A surface that mixes exposed hydrophobic side chains with polar groups poses a double problem: a binder must cover the nonpolar area while compensating any hydrogen-bonding group that it takes out of water. The site considered here, on large ribosomal subunit protein bL21 from a Planctomycetota bacterium, was of this kind, with valine, leucine and isoleucine on β-strands beside more polar residues and loops. All structures and binding effects were computational estimates and would require experimental confirmation.

The target sequence was: MYAVVVDGNKQFVVKAGDVVELDLRHLEPESKLELDRVLLLSNDGKVTIGQPVVAGAKVLATLLEITSEKTRIMKYRRRKNYIRRKGHRQYFSKVRIDEIVVPVA

The starting binder, an antibody Fv, was: VH: QVQLVETGGGLVQPGGSLRLSCEASEITFSEYFMTWVRQAPGKGLEWVSLILPEGVTVLSDSLKGRFTVSRDNSKNTMNLEMNSLRAGDTAVYYCARISLSGPLRIDVWGQGTTVTVSS VL: AIQLTQSPSSLSASVGDRVTITCQATHDISSFLNWYQQKPGKAPKLLIYDARRLHTGVPSRFSGSGFGTTFTFTISSLQPEDIATYFCHQSLYLPSIFGPGTKVEIK

Predicted starting complex, target first:
Amino acid sequence: MYAVVVDGNKQFVVKAGDVVELDLRHLEPESKLELDRVLLLSNDGKVTIGQPVVAGAKVLATLLEITSEKTRIMKYRRRKNYIRRKGHRQYFSKVRIDEIVVPVA
Amino acid sequence: QVQLVETGGGLVQPGGSLRLSCEASEITFSEYFMTWVRQAPGKGLEWVSLILPEGVTVLSDSLKGRFTVSRDNSKNTMNLEMNSLRAGDTAVYYCARISLSGPLRIDVWGQGTTVTVSS
Amino acid sequence: AIQLTQSPSSLSASVGDRVTITCQATHDISSFLNWYQQKPGKAPKLLIYDARRLHTGVPSRFSGSGFGTTFTFTISSLQPEDIATYFCHQSLYLPSIFGPGTKVEIK
Repeated sequence: MYAVVVDGNKQFVVKAGDVVELDLRHLEPESKLELDRVLLLSNDGKVTIGQPVVAGAKVLATLLEITSEKTRIMKYRRRKNYIRRKGHRQYFSKVRIDEIVVPVA
Repeated sequence: QVQLVETGGGLVQPGGSLRLSCEASEITFSEYFMTWVRQAPGKGLEWVSLILPEGVTVLSDSLKGRFTVSRDNSKNTMNLEMNSLRAGDTAVYYCARISLSGPLRIDVWGQGTTVTVSS
Repeated sequence: AIQLTQSPSSLSASVGDRVTITCQATHDISSFLNWYQQKPGKAPKLLIYDARRLHTGVPSRFSGSGFGTTFTFTISSLQPEDIATYFCHQSLYLPSIFGPGTKVEIK
């Protein structure tokens, strides 16, 4: 069983046991969370496709830790034709997928 | 650095069949959503199919019953079987890879293989 | 089913001109819109995803904006190598679909 879920501006293919990095949440480790925007659900070879979400489906997850990665961004200032490069550190919430909840008929 | 290579295109008569194959150069092929996209001469891009990592397929409604998609993760290949071909199926067929995470987007395209359906 | 339109269907502009293409969706797709460039005789390639984010290696003269149902793609200063057809692509409704394309030519 797996699902395609939306969180923020990202889409994830998930199954129980997967570890994924979501947009930062201000939650402590071991916090529970739900992802309720499920676009597609595959269960025992049966595919359910939302329009755009599958009503009643959700993904349950547990926050594991906060992670980070460094990115480089380039900014332009139009008034002086100025280019600036900045180091930028992004933070993420690393979560474990605990369960995919199937809609009840 | 990832490359997708389509093969199997050619000239076929209406009502005929072809099998297209796509081979990926990356050993992580099994983790990706894959797609077939076609483009008729002088026309836009038309989605044909989506193939999920576990081999589950979603096919364009207009092509159900005529086309079949599959993938073989052990060979890093994806196949498109086309039956009952019509002149309207004449197109370049692209194999394409969908990003593993983040917003779904096609981040790798093959160069395409041409299918011509003509008497 | 969700539909995408693009305007204009074609345009011709001079090197250095600002070029703007609009994509419209019949359903709210949030920011789940991508832009692809297809040069003549070549496969498409990804330029912009998530409405406004540049794909790796894409020149900064390309940009995108929009949210919901109306999206804009801009080339700030058209270059000769930008002769191509540009397609929008939505990825919220599965299976995803493409807009009809906008052909960009140099005068």

Binder residues carry the prefix H: (heavy chain) or L: (light chain), target residues carry none, and numbering is sequential along each chain. At the outset, CDR-H1 covered V4 and V13, CDR-H2 met Y2, V47 and I49, and CDR-L3 lay across L39, L40, Q51 and P52. CDR-H3 and the light-chain loops converged on the segment from N9 to Q11. Each design was made from, and compared with, the best so far, termed the parent.

With L:S31L/L:Y93F in place, the binder was predicted to underperform the parent. Leucine in CDR-L1 rested against N9, which serine had only grazed, while phenylalanine in CDR-L3 kept the tyrosine's contact with P52 but lost Q51. Elsewhere, H:E54 and H:P103 gained contacts, but H:G102 and H:L104 lost their backbone hydrogen bonds to Q11. That loss may have mattered, although neither edit could be blamed individually.

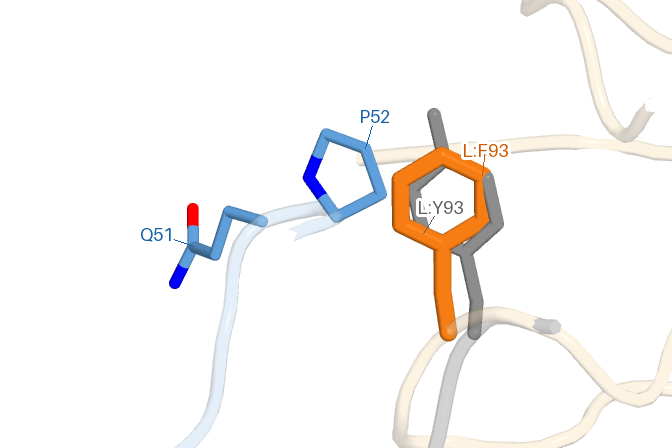
L:Y93F is shown near Q51 and P52, with the old side chain gray, the new one orange and target residues blue. Only one of the repeated predictions is pictured each time, with dashes for its possible hydrogen bonds; a bond that most other predictions lack is treated as absent in the text.

Benchmarked against the parent, the L:S31G variant ranked lower for predicted binding. The serine had made only marginal contact with N9, and no reliable pose was obtained with glycine. Greater flexibility in CDR-L1 was a possible cause, but the contacts offered no explanation.

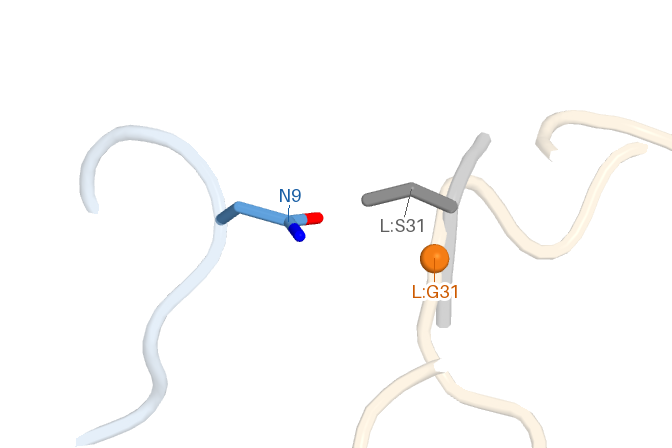
L:S31G is shown beside target N9.

For H:P53F, computed affinity was higher than the parent's. Proline at this CDR-H2 position had made no lasting contact, whereas phenylalanine lay against Y2 and V13, and H:F33 and H:L52 gained packing on Y2 and V47, respectively. Covering these strand residues with an aromatic ring apparently outweighed the loss of hydrogen bonds from H:G102 to Q11 and from L:D50 to N9. This design became the parent.

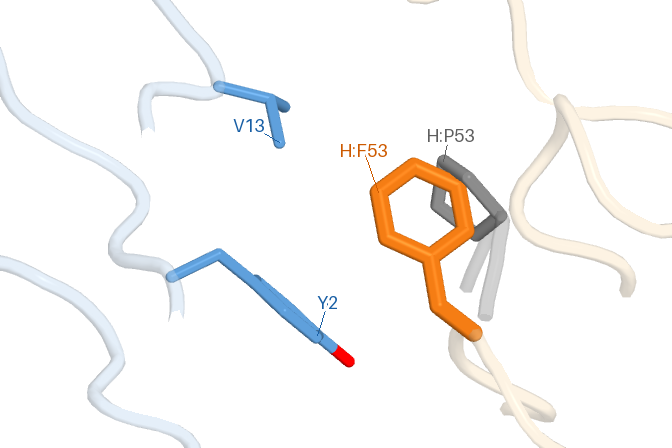
H:P53F is shown with target Y2 and V13.

Judged against the parent, H:P103N conferred improved binding in the model. The CDR-H3 proline had merely brushed Q11; asparagine hydrogen-bonded to the backbone of N9 and Q11 and packed against K10 and Q11. Unlike proline, asparagine can donate hydrogen bonds as well as accept them, which probably suited this accessible stretch of main chain. The edit was carried forward.

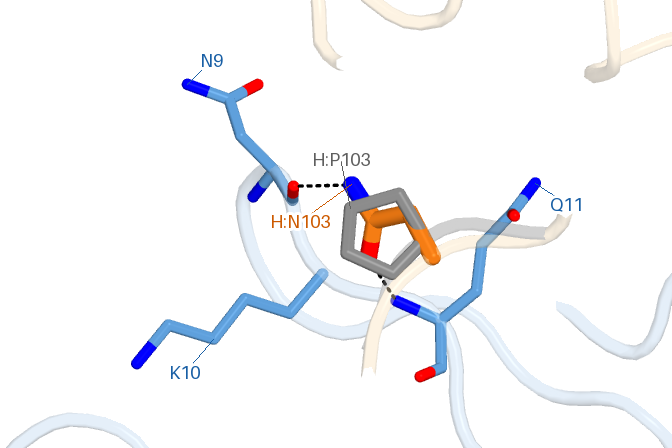
H:P103N is shown with target N9, K10 and Q11.

Carrying H:L52E/H:L104F, the binder was predicted to fall short of the parent. Glutamate in CDR-H2 kept V47 and hydrogen-bonded to Y2, but gave up the leucine's contact with L40. Phenylalanine in CDR-H3 retained the backbone bond to Q11 and added packing on V4 and Q11. Meanwhile, H:F33 exchanged V4 and V13 for L40, and H:F53 lost a backbone hydrogen bond to Y2. The pair seemed to disturb an existing fit, perhaps partly by placing a charge among nonpolar groups.

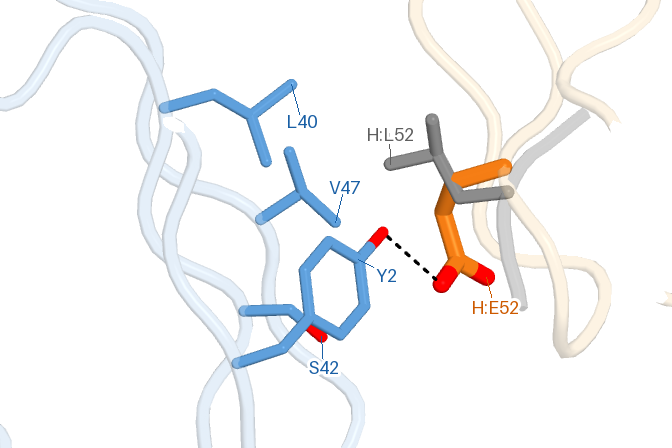
H:L52E is shown with target Y2, L40, S42 and V47.

Compared with the parent, the L:F32H variant ranked far lower for predicted binding. This CDR-L1 phenylalanine had spanned V6, N9, K10 and Q11. Histidine still met N9 and Q11, and hydrogen-bonded to the latter, but no longer reached V6 or K10. The smaller, more polar ring appeared to sacrifice packing that a hydrogen bond could not replace.

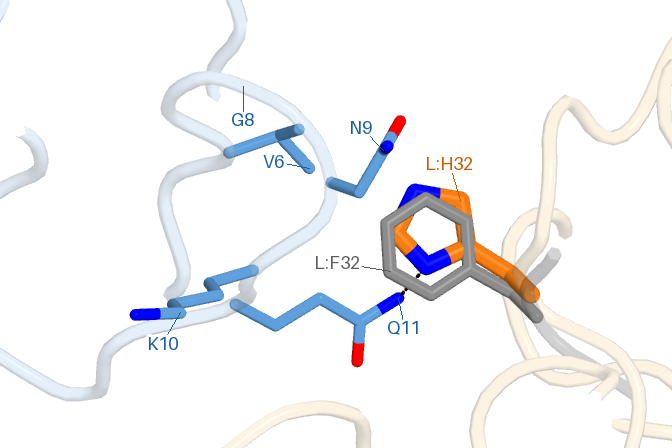
L:F32H is shown with target V6, G8, N9, K10 and Q11.

For H:V56E/L:P95Q, modelled affinity exceeded that of the parent. Glutamate in CDR-H2 preserved the valine's packing on G45 and V47 while hydrogen-bonding to Y2 and S42, whose hydroxyls are natural partners for a carboxylate. Glutamine in CDR-L3 likewise kept the proline's contact with I49 and added a hydrogen bond to Q51, and neighbouring L:L94 gained V4 and L39. Adding polar contacts without surrendering packing plausibly explained the gain, although the edits were not tested separately. Both were retained.

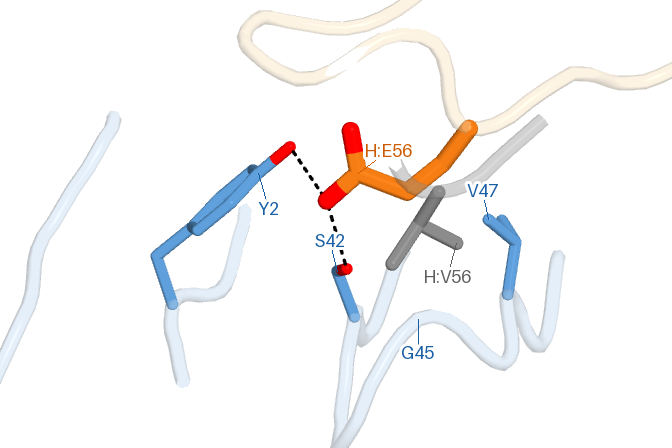
H:V56E is shown with target Y2, S42, G45 and V47.

Relative to this new parent, H:V58A conferred essentially no change in predicted binding. The shortened CDR-H2 side chain kept I49 but lost V47, possibly at little cost because H:L52 and H:E56 also covered that residue. The edit was not adopted.

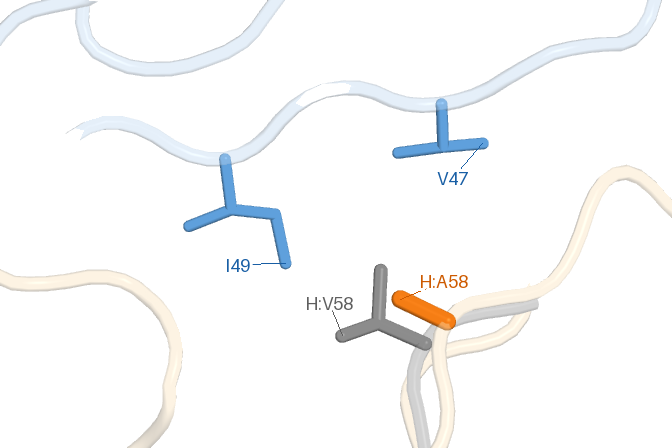
H:V58A is shown with target V47 and I49.

With H:V58A/L:S30E in place, the binder roughly matched the parent in the calculations. Alanine again lost V47, while glutamate in CDR-L1 replaced a glancing contact at N9 with a salt bridge to R37. H:L104 gained V4, and L:F32 lost K10. Since H:V58A alone had been neutral, the salt bridge seemed to add little, perhaps because desolvating the charges offset their attraction. The parent was kept.

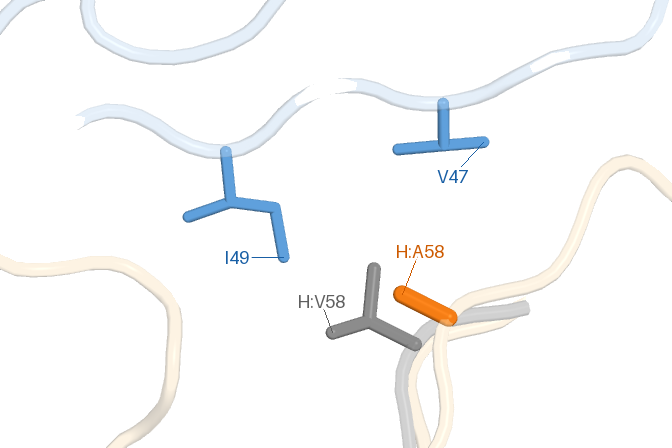
The H:V58A edit of this pair is shown with target V47 and I49.

Benchmarked against the parent, the L:F32W variant ranked lower for computed binding. Tryptophan preserved the packing on V6, N9, K10 and Q11 and hydrogen-bonded to the N9 backbone, and L:S30 also gained a bond to N9. These contacts did not account for the decline; the bulkier indole may simply have fitted less comfortably.

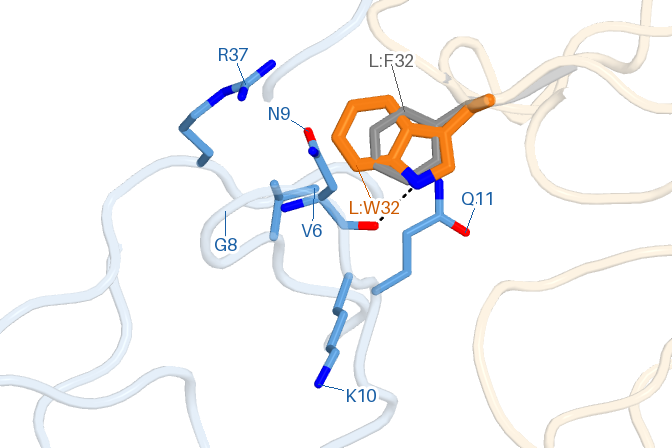
L:F32W is shown with target V6, G8, N9, K10, Q11 and R37.

For H:S101R, predicted affinity was similar to the parent's. Neither serine nor arginine at this CDR-H3 position engaged the target consistently, so the added charge presumably found no partner. Serine was retained.

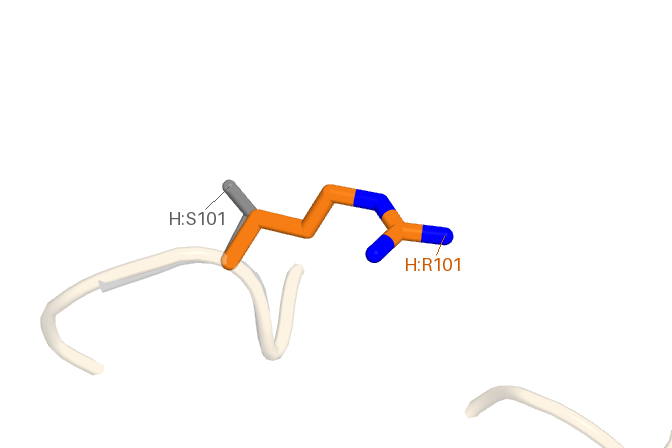
H:S101R is shown, with no target residue close enough to draw.

Judged against the parent, L:R52S/L:Q95I conferred diminished binding in the model. The CDR-L2 position made no stable contact before or after. Isoleucine in CDR-L3 still packed on I49 but could not reproduce the glutamine's hydrogen bond to Q51, and packing was also lost between H:N103 and Q11 and between L:L92 and L39. This was consistent with a useful role for the glutamine amide, although an indirect effect of removing the arginine could not be excluded.

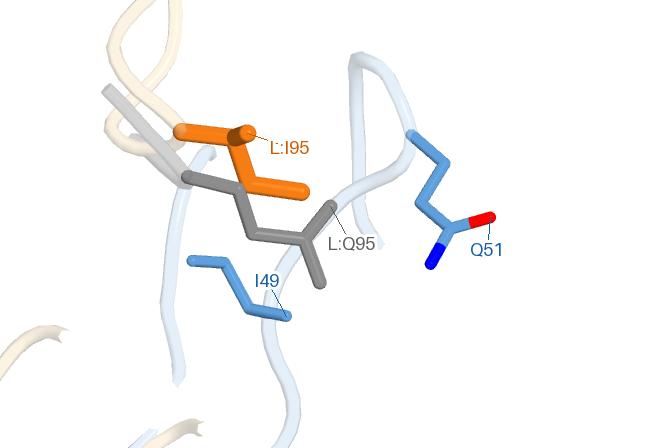
L:Q95I is shown with target I49 and Q51.

With H:Y32N in place, the binder was expected to perform about as well as the parent. Unlike its CDR-H1 neighbour H:F33, this residue had no persistent target contact in either form, which probably made its ring dispensable for binding. The edit was not carried forward.

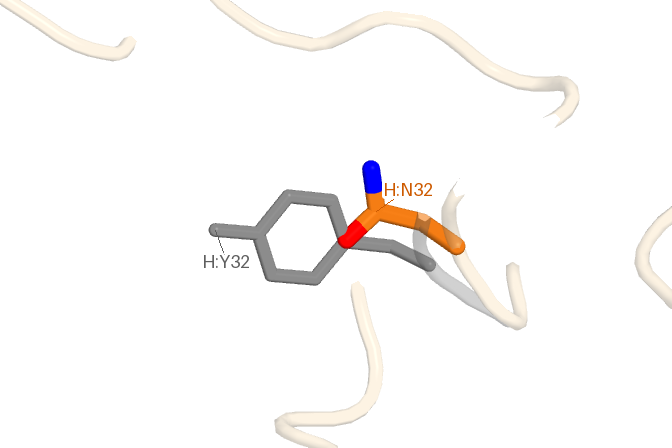
H:Y32N is shown, with no target residue within drawing range.

Set against the parent, the H:L52Y/L:S91N variant ranked far lower for predicted binding. Tyrosine in CDR-H2 kept L40 and V47 but lost the leucine's contact with Y2. Asparagine in CDR-L3 preserved the backbone hydrogen bond to Q11, while L:Q95 lost its bond to Q51. These modest changes did not fully explain so large a decline, and crowding by either enlarged side chain remained a possibility.

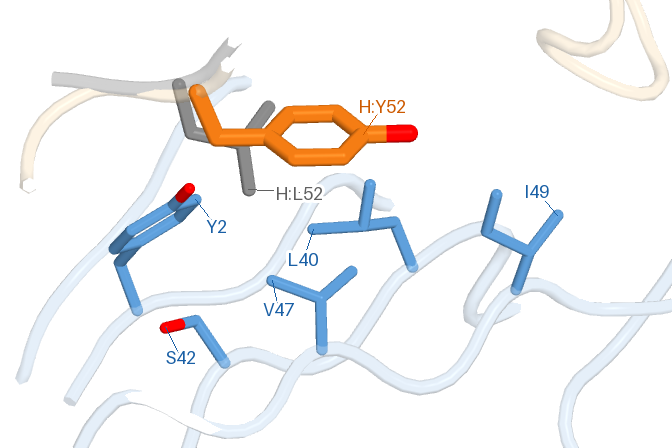
H:L52Y is shown with target Y2, L40, S42, V47 and I49.

For L:F32V, computed affinity was far below the parent's. Valine only skimmed N9 and Q11 and left V6 and K10 altogether, while H:N103 lost its packing on K10 and Q11. New contacts from L:S30 and L:L92 evidently did not compensate. Hydrophobicity alone thus seemed insufficient without the reach and flat face of the ring, which may also have helped to seat CDR-H3.

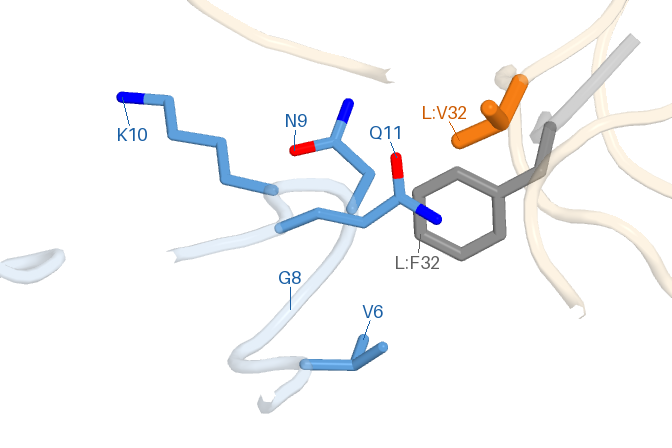
L:F32V is shown with target V6, G8, N9, K10 and Q11.

Relative to the parent, L:Y93K conferred no appreciable change in modelled binding. Lysine in CDR-L3 maintained the packing on Q51 and P52, probably through its methylene groups, and added a hydrogen bond to Q51 without evident benefit. Tyrosine was kept.

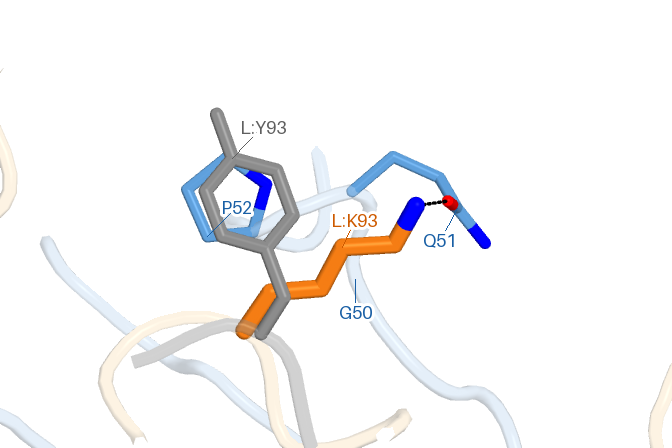
L:Y93K is shown with target G50, Q51 and P52.

With L:F32Q in place, the binder was predicted to underperform the parent by a wide margin. Glutamine hydrogen-bonded to Q11 and the N9 backbone, but all the ring's packing disappeared. H:N103 also lost its packing and its bond to the Q11 backbone. As with histidine, polar contacts appeared a poor substitute for a broad nonpolar surface.

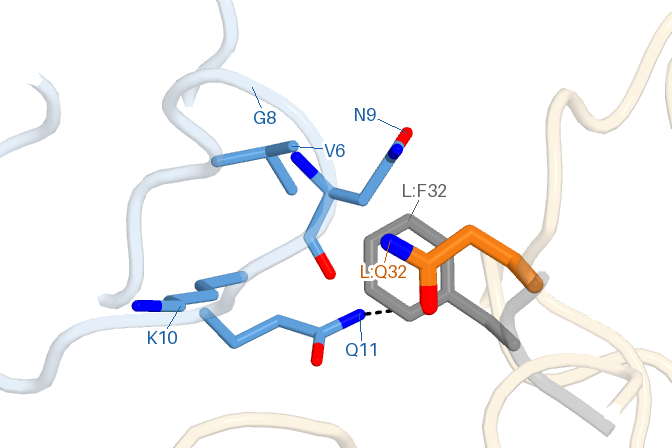
L:F32Q is shown with target V6, G8, N9, K10 and Q11.

Benchmarked against the parent, the L:Y93Q variant ranked about equally for predicted binding. Glutamine lay against Q51 and P52 as tyrosine had, suggesting that this position did not require a ring. Elsewhere, L:F67 gained contact with N9 and L:Q95 lost its hydrogen bond to Q51, so that bond was apparently not indispensable. The parent was left unchanged.

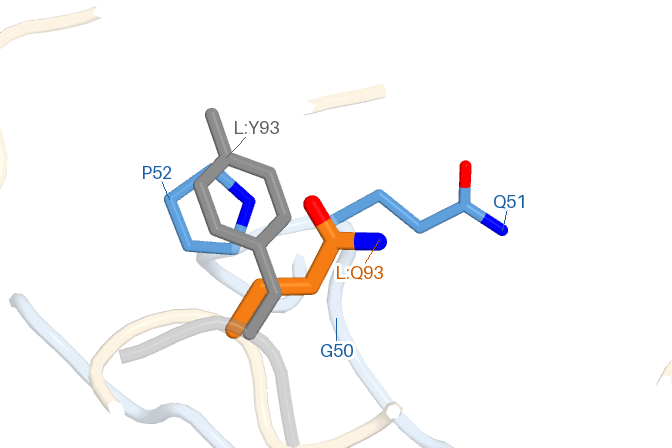
L:Y93Q is shown with target G50, Q51 and P52.

The best design overall carried H:P53F/H:V56E/H:P103N/L:P95Q. It ranked far above the starting antibody for predicted binding, and its interface was modelled with confidence.

Its sequence was: VH: QVQLVETGGGLVQPGGSLRLSCEASEITFSEYFMTWVRQAPGKGLEWVSLILFEGETVLSDSLKGRFTVSRDNSKNTMNLEMNSLRAGDTAVYYCARISLSGNLRIDVWGQGTTVTVSS VL: AIQLTQSPSSLSASVGDRVTITCQATHDISSFLNWYQQKPGKAPKLLIYDARRLHTGVPSRFSGSGFGTTFTFTISSLQPEDIATYFCHQSLYLQSIFGPGTKVEIK

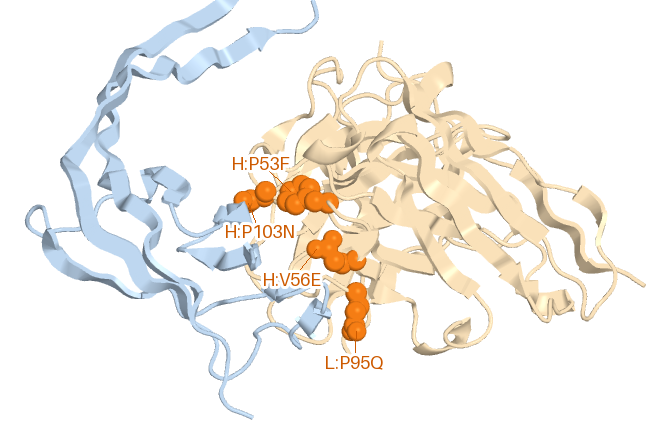
The whole final complex is shown with the target pale blue, the binder pale orange and the side chains that differ from the start as orange spheres.

Taken together, the predictions favored a binder that covered the target's strands with nonpolar side chains and added hydrogen bonds where packing was preserved. Aromatic rings at H:F33 and H:F53 covered the patch formed by Y2, V4 and V13, while H:L52, L:L92 and L:L94 supplied aliphatic contacts across L39, L40, V47 and I49. The clearest preference was for phenylalanine at L:F32, against V6 and N9 to Q11: tryptophan was predicted to bind worse, and histidine, valine and glutamine far worse. The favored polar groups were a short amide at H:N103 for the target backbone and, tested as a pair, a carboxylate at H:E56 for Y2 and S42 and a longer amide at L:Q95 for Q51.

The substitutions tried at H:Y32, H:V58, H:S101 and L:Y93 were tolerated without predicted gain, as was a salt bridge to R37. The predictions argued against replacing L:F32, against glycine at L:S31 and, less certainly because the edits were paired, against a charged or bulkier residue at H:L52. Above all, they disfavored giving up well-fitted nonpolar packing in exchange for a new hydrogen bond.